Editing an antibody Fv against a Rhodomicrobium helix-turn-helix domain protein

Target, a helix-turn-helix domain protein from Rhodomicrobium: MPDKSLSSETSPAEPPKRKRALPVLAKKRAPDSQPEREIFARNLRKSRIDAGLSQRELAAVTGIAQAHISELENAMHNVCIDTMVKLAQAMRKPLFQMFQP

Starting Fv, with its heavy (HC) and light (LC) chains each numbered sequentially: VH: EVQLQQSGAELVRPGALVKLSCKASGFTSTSDFIHWVKQRPEQGLELIGWILLVGDYAIYDPKFQDKASITADTSSNTAYLQLSSLTSEDTAVYYCAREDPYLGSYWGQGTTLTVSS VL: DIKMTQSPSSMSASLGESVTITCKASRDISKSLSWYQQKPWKSPKTLIYYADNLQDGVPSRFSGSGSGQDYSLTISSLESDDTATYYCLQLLRSPLTFGSGTKLELK

Predicted starting complex, target first:
């Protein structure tokens, strides 16, 4: 299981002595908040539940990881149009309806 | 022109396995929802199951879960229906249909399967 | 499972008459419903999709309507070519379910 990921580090992070001034600000960042992302997230969850699909079933049908579907339903991640199309198709819904408030 | 071309009629014995095909052509989109439908002469239309052509996972009506296997080959735009342990109850016409939420749906010509007993 | 109750199961009507066929879903299906025509020995042909959209190539005398649980197909001026069996299909939730069909015959 290694290791490729951690070394950045080295230390990265090796920065000088005053490393802490900026990390506090970064920890407080909210996710990017586009209204369309939140509208899509809400409609995705509603449409999936209306279709009687679990997140796992939607993942299996579309080939999209279940964790990614969960993140999209919580507006925690960007989504490309091809992914939006696959999700809408699995629920037999025109894509434009996923953006209705 | 948009077409769904299904494989030819099959005459098979009980207990056999058969694989029917449905090739889509004339479509510009590869993101197709394909479903399979069974029709016996005295009965209406019954859904067997469906698949997205780009996906690896089919969803079935429960009464066909142990009878049917639906797969797809995206490179050839072809969906397949495999039926196993055939009996006289499987004698029917089998249709494939492509559904599009913006353009409606298109149906194949049907494949007649006869299980002789 | 969503049950589709289609009525009538059969009907006879005269040329030029207007007829209506109904499908009632056991729960709200949000217009996720299509109508099909099937003539003897032929594959089904789509008439209406998403409750009220006319499929390309279908005559405008066919129309669909409805929302929630209640949907209708209307043929506003029957022609002899309309002798067929008509089916609805709900497409909201698996298993996708057909109505039992309506056989339309001309007098």
């Amino acid at each position: 299981m290694p290791d490729k990921s951690l070394s950045s580090e080295t230390s990265p992070a090796e920065p000088p002595k005053r490393k802490r001034a900026l990390p506090v600000l970064a920890k407080k960042r909210a996710p990017d908040s586009q209204p369309e992302r939140e509208i899509f997230a809400r409609n995705l969850r509603k449409s999936r539940i209306d279709a009687g699909l679990s997140q796992r079933e939607l993942a299996a049908v579309t080939g999209i990881a279940q964790a990614h579907i969960s993140e999209l339903e919580n507006a925690m991640h960007n989504v490309c149009i091809d992914t939006m199309v696959k999700l809408a198709q699995a629920m037999r819904k025109p894509l434009f309806q996923m953006f209705q408030p | 022109e948009v077409q769904l071309q299904q494989s030819g009629a099959e005459l098979v014995r009980p207990g056999a396995l058969v694989k029917l095909s449905c090739k889509a052509s004339g479509f510009t989109s590869t993101s197709d929802f394909i479903h399979w439908v069974k029709q016996r002469p005295e009965q209406g239309l019954e859904l067997i199951g469906w698949i997205l052509l780009v996906g690896d996972y089919a969803i079935y009506d429960p009464k066909f879960q142990d009878k049917a296997s639906i797969t797809a080959d995206t490179s050839s735009n072809t969906a397949y229906l495999q039926l196993s342990s055939l009996t006289s109850e499987d004698t029917a016409v089998y249709y494939c249909a492509r559904e599009d939420p913006y353009l409606g749906s298109y149906w194949g010509q049907g494949t007649t399967l006869t299980v002789s007993s | 499972d969503i049950k589709m109750t289609q009525s009538p199961s059969s009907m006879s009507a005269s040329l030029g008459e207007s007829v209506t066929i109904t499908c009632k879903a056991s729960r709200d299906i949000s217009k996720s419903l299509s109508w099909y025509q099937q003539k003897p020995w032929k594959s089904p042909k789509t008439l209406i999709y998403y409750a009220d959209n006319l499929q390309d190539g279908v005559p405008s005398r066919f129309s669909g309507s409805g929302s929630g649980q209640d949907y209708s197909l209307t043929i506003s001026s029957l022609e002899s070519d309309d002798t067929a069996t008509y089916y609805c299909l709900q497409l909201l939730r698996s298993p996708l379910t057909f109505g039992s069909g309506t056989k339309l015959e001309l007098k």

Nothing here was measured at the bench: every structure and every effect on binding is a model's prediction.

1. Q: HC Phe33, in CDR-H1, packs against target Arg92. What does HC p.Phe33Tyr do?

A: Predicted affinity is about the same. Tyrosine keeps the Arg92 contact and also reaches target Gln89, but its added hydroxyl seems to bring no net benefit. The starting design remains the current lead.

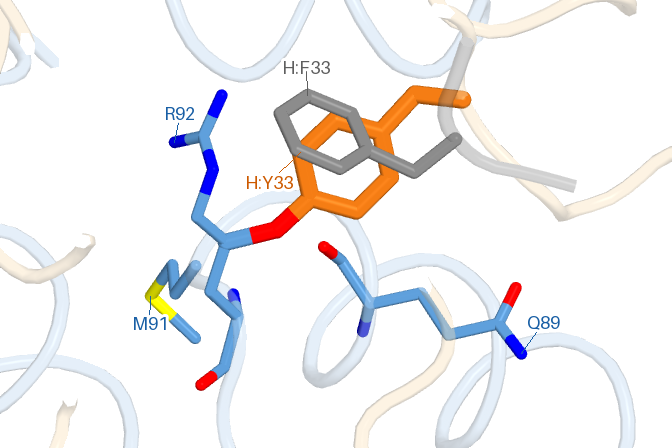
HC p.Phe33Tyr with target Gln89, Met91 and Arg92, showing the old side chain in gray, the new one in orange and the target's residues in blue. Only one of the repeated predictions is pictured each time, with dashes for its possible hydrogen bonds; only those that persist from model to model count as bonds in the text.

2. Q: HC Asp100, in CDR-H3, has no lasting contact with the target. What follows from HC p.Asp100Glu?

A: Predicted affinity increases, and this becomes the current lead. Glu100 makes no stable contact either, but the pose shifts. HC Ser31 gains packing and a hydrogen bond with target Gln89, and HC Phe33 meets target Ala90. Meanwhile HC Pro101 leaves target Pro94, and HC Tyr102 lets go of target Leu95 and Phe96. The longer acid probably acts indirectly, through how the loop sits.

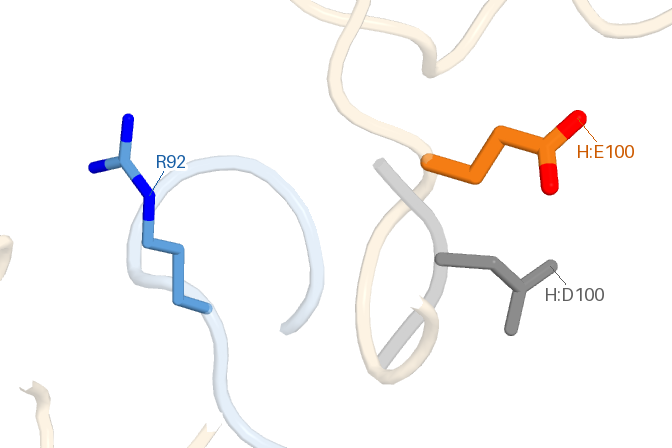
HC p.Asp100Glu, shown with target Arg92.

3. Q: HC Tyr57, in CDR-H2, lies against Ala60 and Val61 on a target helix. How does HC p.Tyr57Leu fare?

A: It ranks lower than the current lead and is dropped. Leucine touches Ala60 but no longer Val61. Giving up that nonpolar contact with nothing in return is the likely cost.

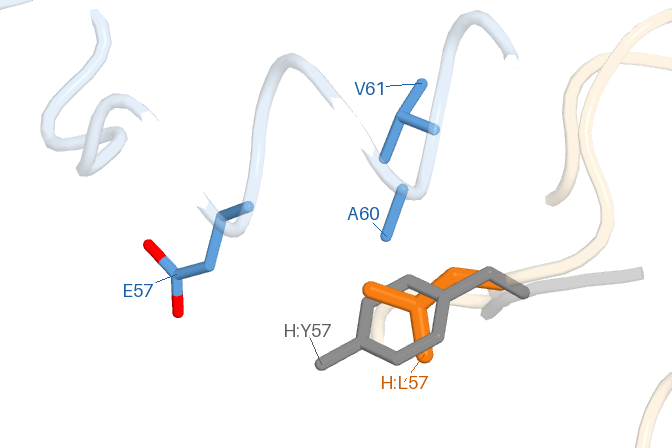
HC p.Tyr57Leu beside target Glu57, Ala60 and Val61.

4. Q: HC His35, in CDR-H1, only grazes target Arg92. What happens with HC p.His35Arg?

A: The design is far less likely to bind, by the model, so histidine stays. No reliable pose emerges, leaving no new contacts to inspect. A long, positive side chain would plausibly crowd and repel the target's arginine.

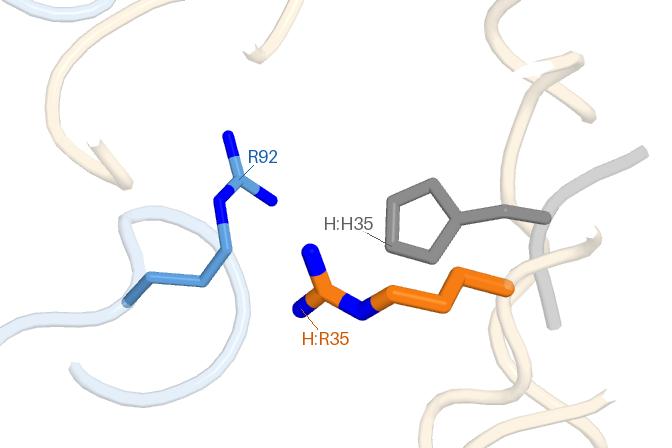
The site of HC p.His35Arg, with target Arg92.

5. Q: At HC Tyr57, which rests on target Ala60 and Val61, what is the effect of HC p.Tyr57Ile?

A: Predicted affinity decreases, and the edit is not kept. Isoleucine holds only Ala60, and a backbone hydrogen bond between LC Leu91 and target Arg92 also disappears. As with leucine, being hydrophobic does not appear to be enough to replace the tyrosine.

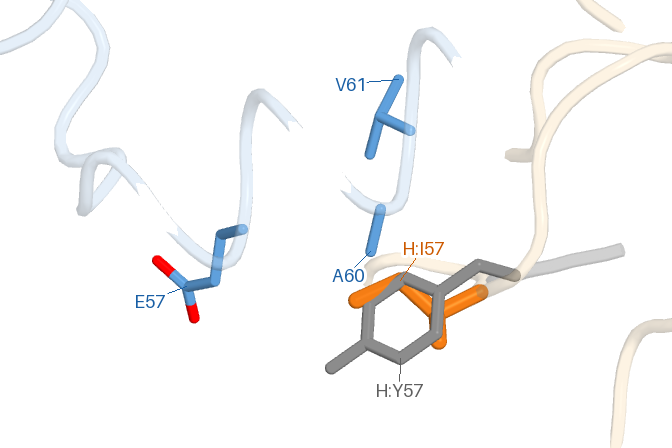
HC p.Tyr57Ile beside target Glu57, Ala60 and Val61.

6. Q: HC Glu99, in CDR-H3, packs against target Arg92 and forms a salt bridge with it. What comes of HC p.Glu99Leu?

A: Predicted affinity is much lower, and Glu99 is retained. The model cannot place this variant on the target with confidence. Leucine offers bulk without charge, which probably leaves Arg92 enclosed by the binder with no acidic partner.

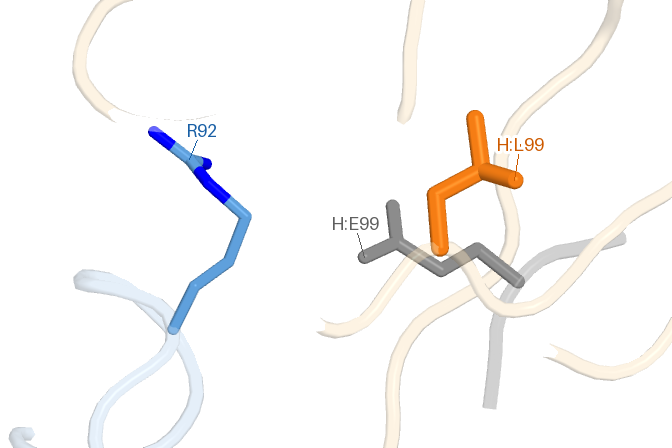
The site of HC p.Glu99Leu, with target Arg92.

7. Q: LC Arg93, in CDR-L3, hydrogen-bonds to the backbone of target Ile49 and Asp50 and packs on Ala51 and Gly52. How does LC p.Arg93Ile compare?

A: It ranks far lower and is discarded. The predicted pose is too uncertain to read. These target residues lie where a helix ends, a place where backbone carbonyls typically lack partners. Arginine can donate hydrogen bonds to them and an isoleucine side chain cannot, which may explain the loss.

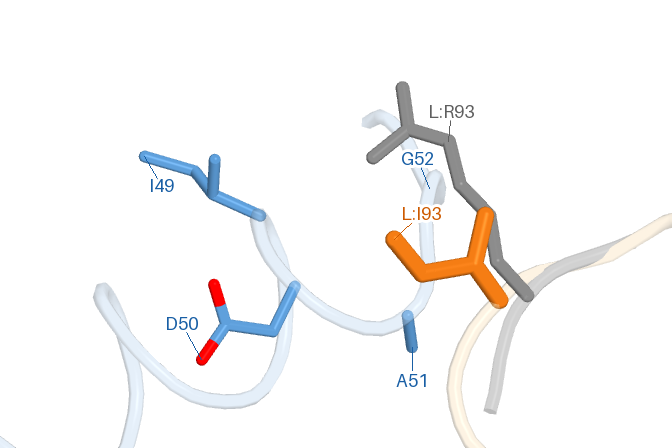
The site of LC p.Arg93Ile, with target Ile49, Asp50, Ala51 and Gly52.

8. Q: What does HC p.Tyr57Trp do, putting a larger ring in place of the tyrosine that touches target Ala60 and Val61?

A: By the model, binding becomes less likely, so the current lead stands. Despite its size, tryptophan contacts Ala60 and misses Val61. Aromatic character alone apparently does not reproduce the fit of tyrosine.

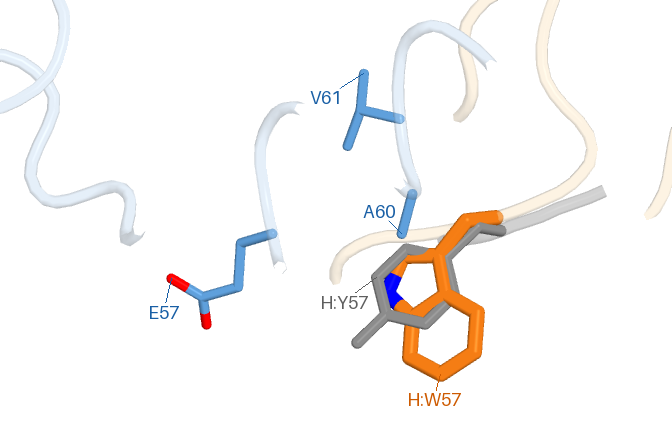
HC p.Tyr57Trp beside target Glu57, Ala60 and Val61.

9. Q: In CDR-L3, LC Leu92 brushes target Asp50 and Ala51, LC Arg93 bonds to the backbone of target Ile49 and Asp50, and LC Ser94 skims target Ala51. What is the result of LC p.Leu92Ile/p.Arg93Lys/p.Ser94Thr?

A: Predicted affinity is lower, and none of these edits is carried forward. Ile92 stays peripheral, while Thr94 gains a backbone-to-backbone hydrogen bond with Ala51. Lys93 packs on target Asp50, Ala51 and Gly52 without arginine's hydrogen bonds, and LC Leu91 loses its backbone bond to target Arg92. The missing bonds at LC position 93 are a plausible cause, though the edits cannot be judged separately.

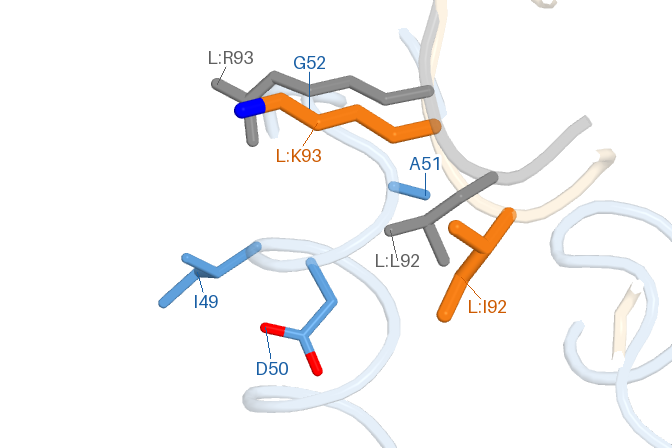
LC p.Leu92Ile/p.Arg93Lys with target Ile49, Asp50, Ala51 and Gly52.

10. Q: HC p.Tyr57Gly removes the side chain that packs on target Ala60 and Val61. How does the design respond?

A: It ranks higher and takes over as the current lead. HC Gly57 and HC Asp56 both form backbone-to-backbone hydrogen bonds with Ala60. HC Ile59 gains packing on target Glu57 and LC Ser94 gains a backbone bond with target Ala51, although HC Ser31 stops packing on target Gln89. Glycine's small size and flexibility probably let the loop settle against the helix, an exchange that leucine, isoleucine and tryptophan do not offer.

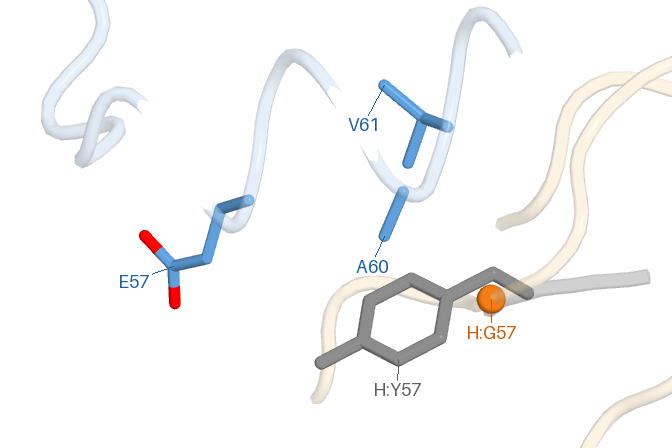
HC p.Tyr57Gly beside target Glu57, Ala60 and Val61.

11. Q: HC Tyr102, in CDR-H3, packs on target Gln89, Arg92, Lys93 and Pro94 and hydrogen-bonds to the Lys93 backbone. What does HC p.Tyr102Asp change?

A: Predicted affinity decreases sharply, so tyrosine stays. Aspartate makes only a glancing contact with Pro94, and HC Ser31 regains its packing on Gln89. An acid might seem suited to this basic target loop, but it is probably too short and polar to replace the broad surface of the ring.

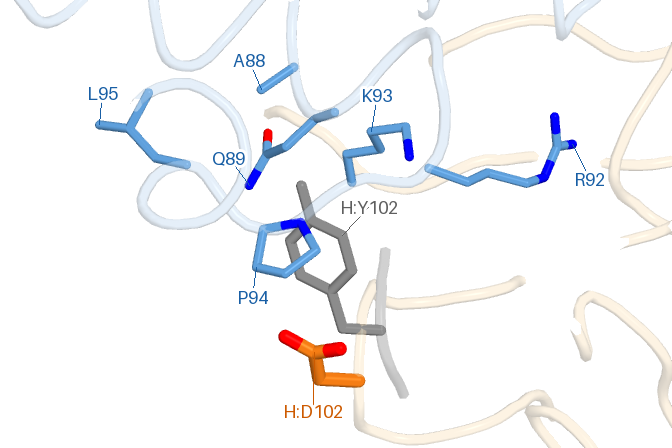
HC p.Tyr102Asp with target Ala88, Gln89, Arg92, Lys93, Pro94 and Leu95.

12. Q: HC Gly57 bonds backbone to backbone with target Ala60. Where does HC p.Gly57Arg leave the design?

A: It ranks well below the current lead and is set aside. Arginine packs on Ala60 without the backbone bond, and the pose moves. HC Trp50 picks up target Arg92, but HC Ile59 loses target Leu53 and Glu57, and HC Tyr102 loses Arg92. The long side chain likely prevents the close approach that glycine allows.

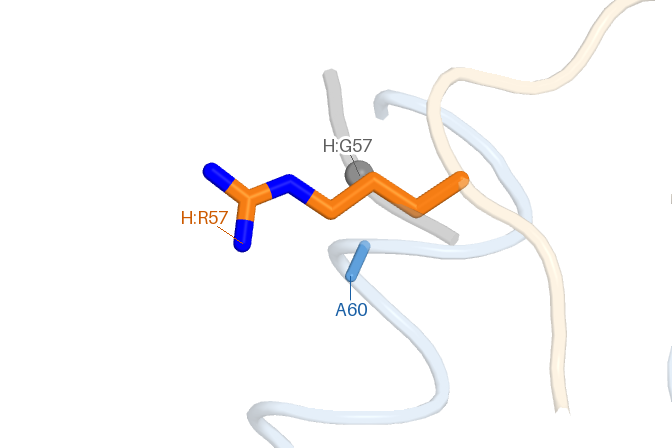
HC p.Gly57Arg next to target Ala60.

13. Q: What about HC p.Gly57Val, a small branched residue in place of the glycine bonded to target Ala60?

A: The model makes binding much less likely, and glycine is kept. Valine touches Ala60, but the backbone bonds from HC positions 56 and 57 to that residue are gone, as is the one from LC Ser94 to target Ala51. Even a compact side chain seems to disturb the loop's fit.

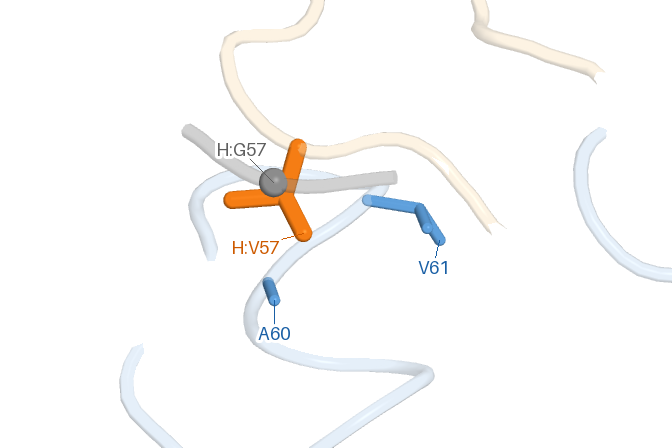
HC p.Gly57Val next to target Ala60 and Val61.

14. Q: HC Gly55, in CDR-H2, lightly touches target Ala60 and Val61, HC Gly57 bonds to Ala60, and HC Tyr102 covers target Gln89 and Arg92 through Pro94. What does HC p.Gly55Leu/p.Gly57Met/p.Tyr102Asp produce?

A: Predicted affinity is far lower, leaving the current lead unchanged. In a shifted pose, Leu55 packs on Val61, Met57 scarcely reaches it, and Asp102 contacts Pro94 and the backbone of target Leu95. The backbone bonds to Ala60 vanish, and HC Trp50 trades Val61 for Arg92. HC p.Tyr102Asp is costly alone and filling HC position 57 probably adds to the harm, while the effect of Leu55 is unresolved.

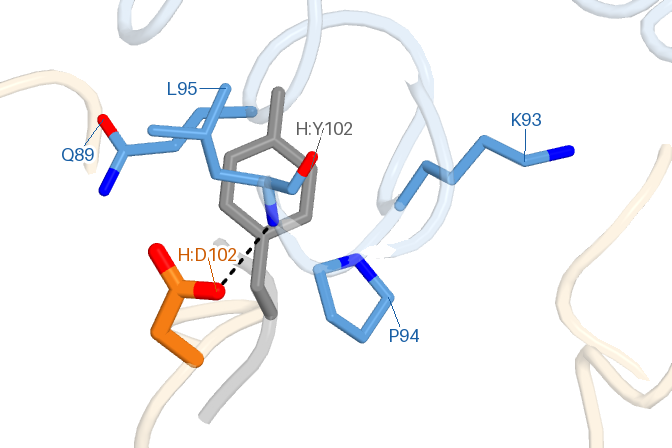
HC p.Tyr102Asp with target Gln89, Lys93, Pro94 and Leu95, the old binder laid onto the new pose.

15. Q: LC Ser94, in CDR-L3, shares a backbone hydrogen bond with target Ala51. What is the effect of LC p.Ser94Asn?

A: This design is more likely to bind, by the model, and is now the current lead. Asparagine keeps that bond, adds one from its side chain to the Ala51 backbone, and packs on target Leu53. Its amide appears to have the reach and polarity to serve this exposed helix end.

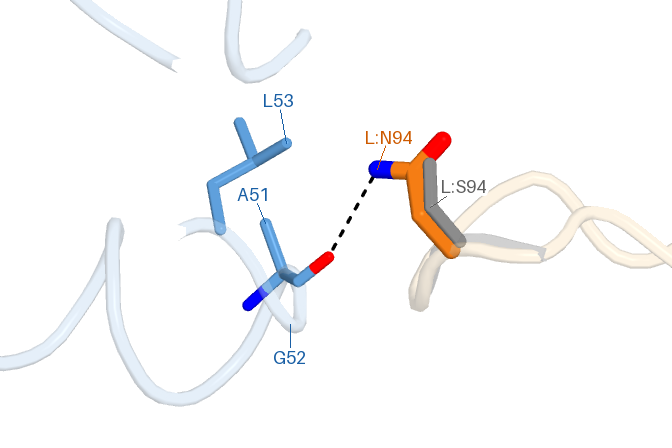
LC p.Ser94Asn with target Ala51, Gly52 and Leu53.

16. Q: HC Phe33 packs on target Ala90 and Arg92, HC Leu52 in CDR-H2 packs on target Val61 and Ala90, and HC Leu103 in CDR-H3 has no persistent target contact. How does HC p.Phe33His/p.Leu52Phe/p.Leu103Gly fare?

A: Predicted affinity is higher, and all three edits enter the current lead. His33 keeps the packing and adds a hydrogen bond to the Ala90 backbone. Phe52 extends its contacts to target Thr62 and Gln89, while Gly103 stays clear of the target. HC Val54 now packs on target Thr62 and Lys86, and HC Gly55 bonds backbone to backbone with Val61, though LC Asn94 leaves target Leu53. A polar ring and fuller packing between the helices could both help, but no edit can be credited individually.

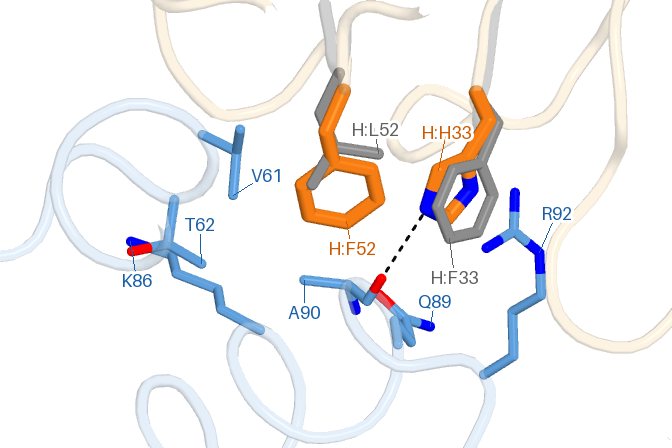
HC p.Phe33His/p.Leu52Phe with target Val61, Thr62, Lys86, Gln89, Ala90 and Arg92.

The design from trial 16 is the best overall, ranking far higher than the start and with a confidently predicted interface. It carries HC p.Phe33His/p.Leu52Phe/p.Tyr57Gly/p.Asp100Glu/p.Leu103Gly and LC p.Ser94Asn.

Final sequence: VH: EVQLQQSGAELVRPGALVKLSCKASGFTSTSDHIHWVKQRPEQGLELIGWIFLVGDGAIYDPKFQDKASITADTSSNTAYLQLSSLTSEDTAVYYCAREEPYGGSYWGQGTTLTVSS VL: DIKMTQSPSSMSASLGESVTITCKASRDISKSLSWYQQKPWKSPKTLIYYADNLQDGVPSRFSGSGSGQDYSLTISSLESDDTATYYCLQLLRNPLTFGSGTKLELK

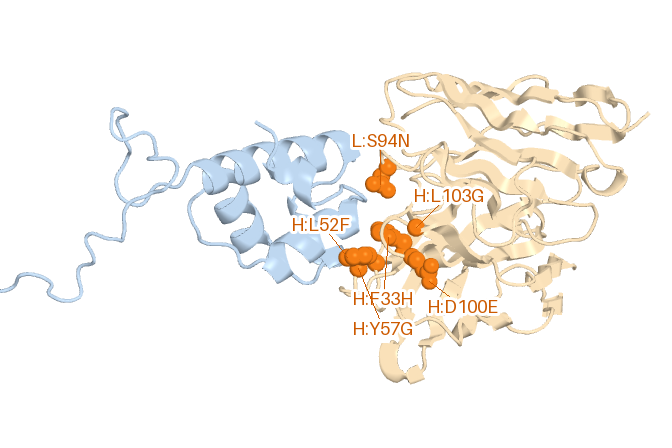
The whole final complex, with the target in pale blue, the binder in pale orange and the side chains that differ from the start as orange spheres.

What does this target want from a binder? Around target Arg92, the predictions favor an acid at HC position 99 for the salt bridge, histidine at HC 35 and a ring at HC 33. They also favor tyrosine at HC 102, spread across the neighboring target loop, and glutamate over aspartate at HC 100, apparently for indirect reasons.

At target Ala60 and Val61, they favor glycine at HC 57, which lets the CDR-H2 backbone hydrogen-bond to the helix. HC Trp50, Phe52, Val54 and Ile59 supply nonpolar packing nearby, though none is tested on its own. At the helix end from target Ile49 to Gly52, they favor side chains that hydrogen-bond to backbone: arginine at LC 93 and asparagine at LC 94.

The changes to avoid, by these predictions, are arginine at HC 35, a nonpolar replacement for HC Glu99 or LC Arg93, a short acid in place of HC Tyr102, and a side chain restored at HC 57.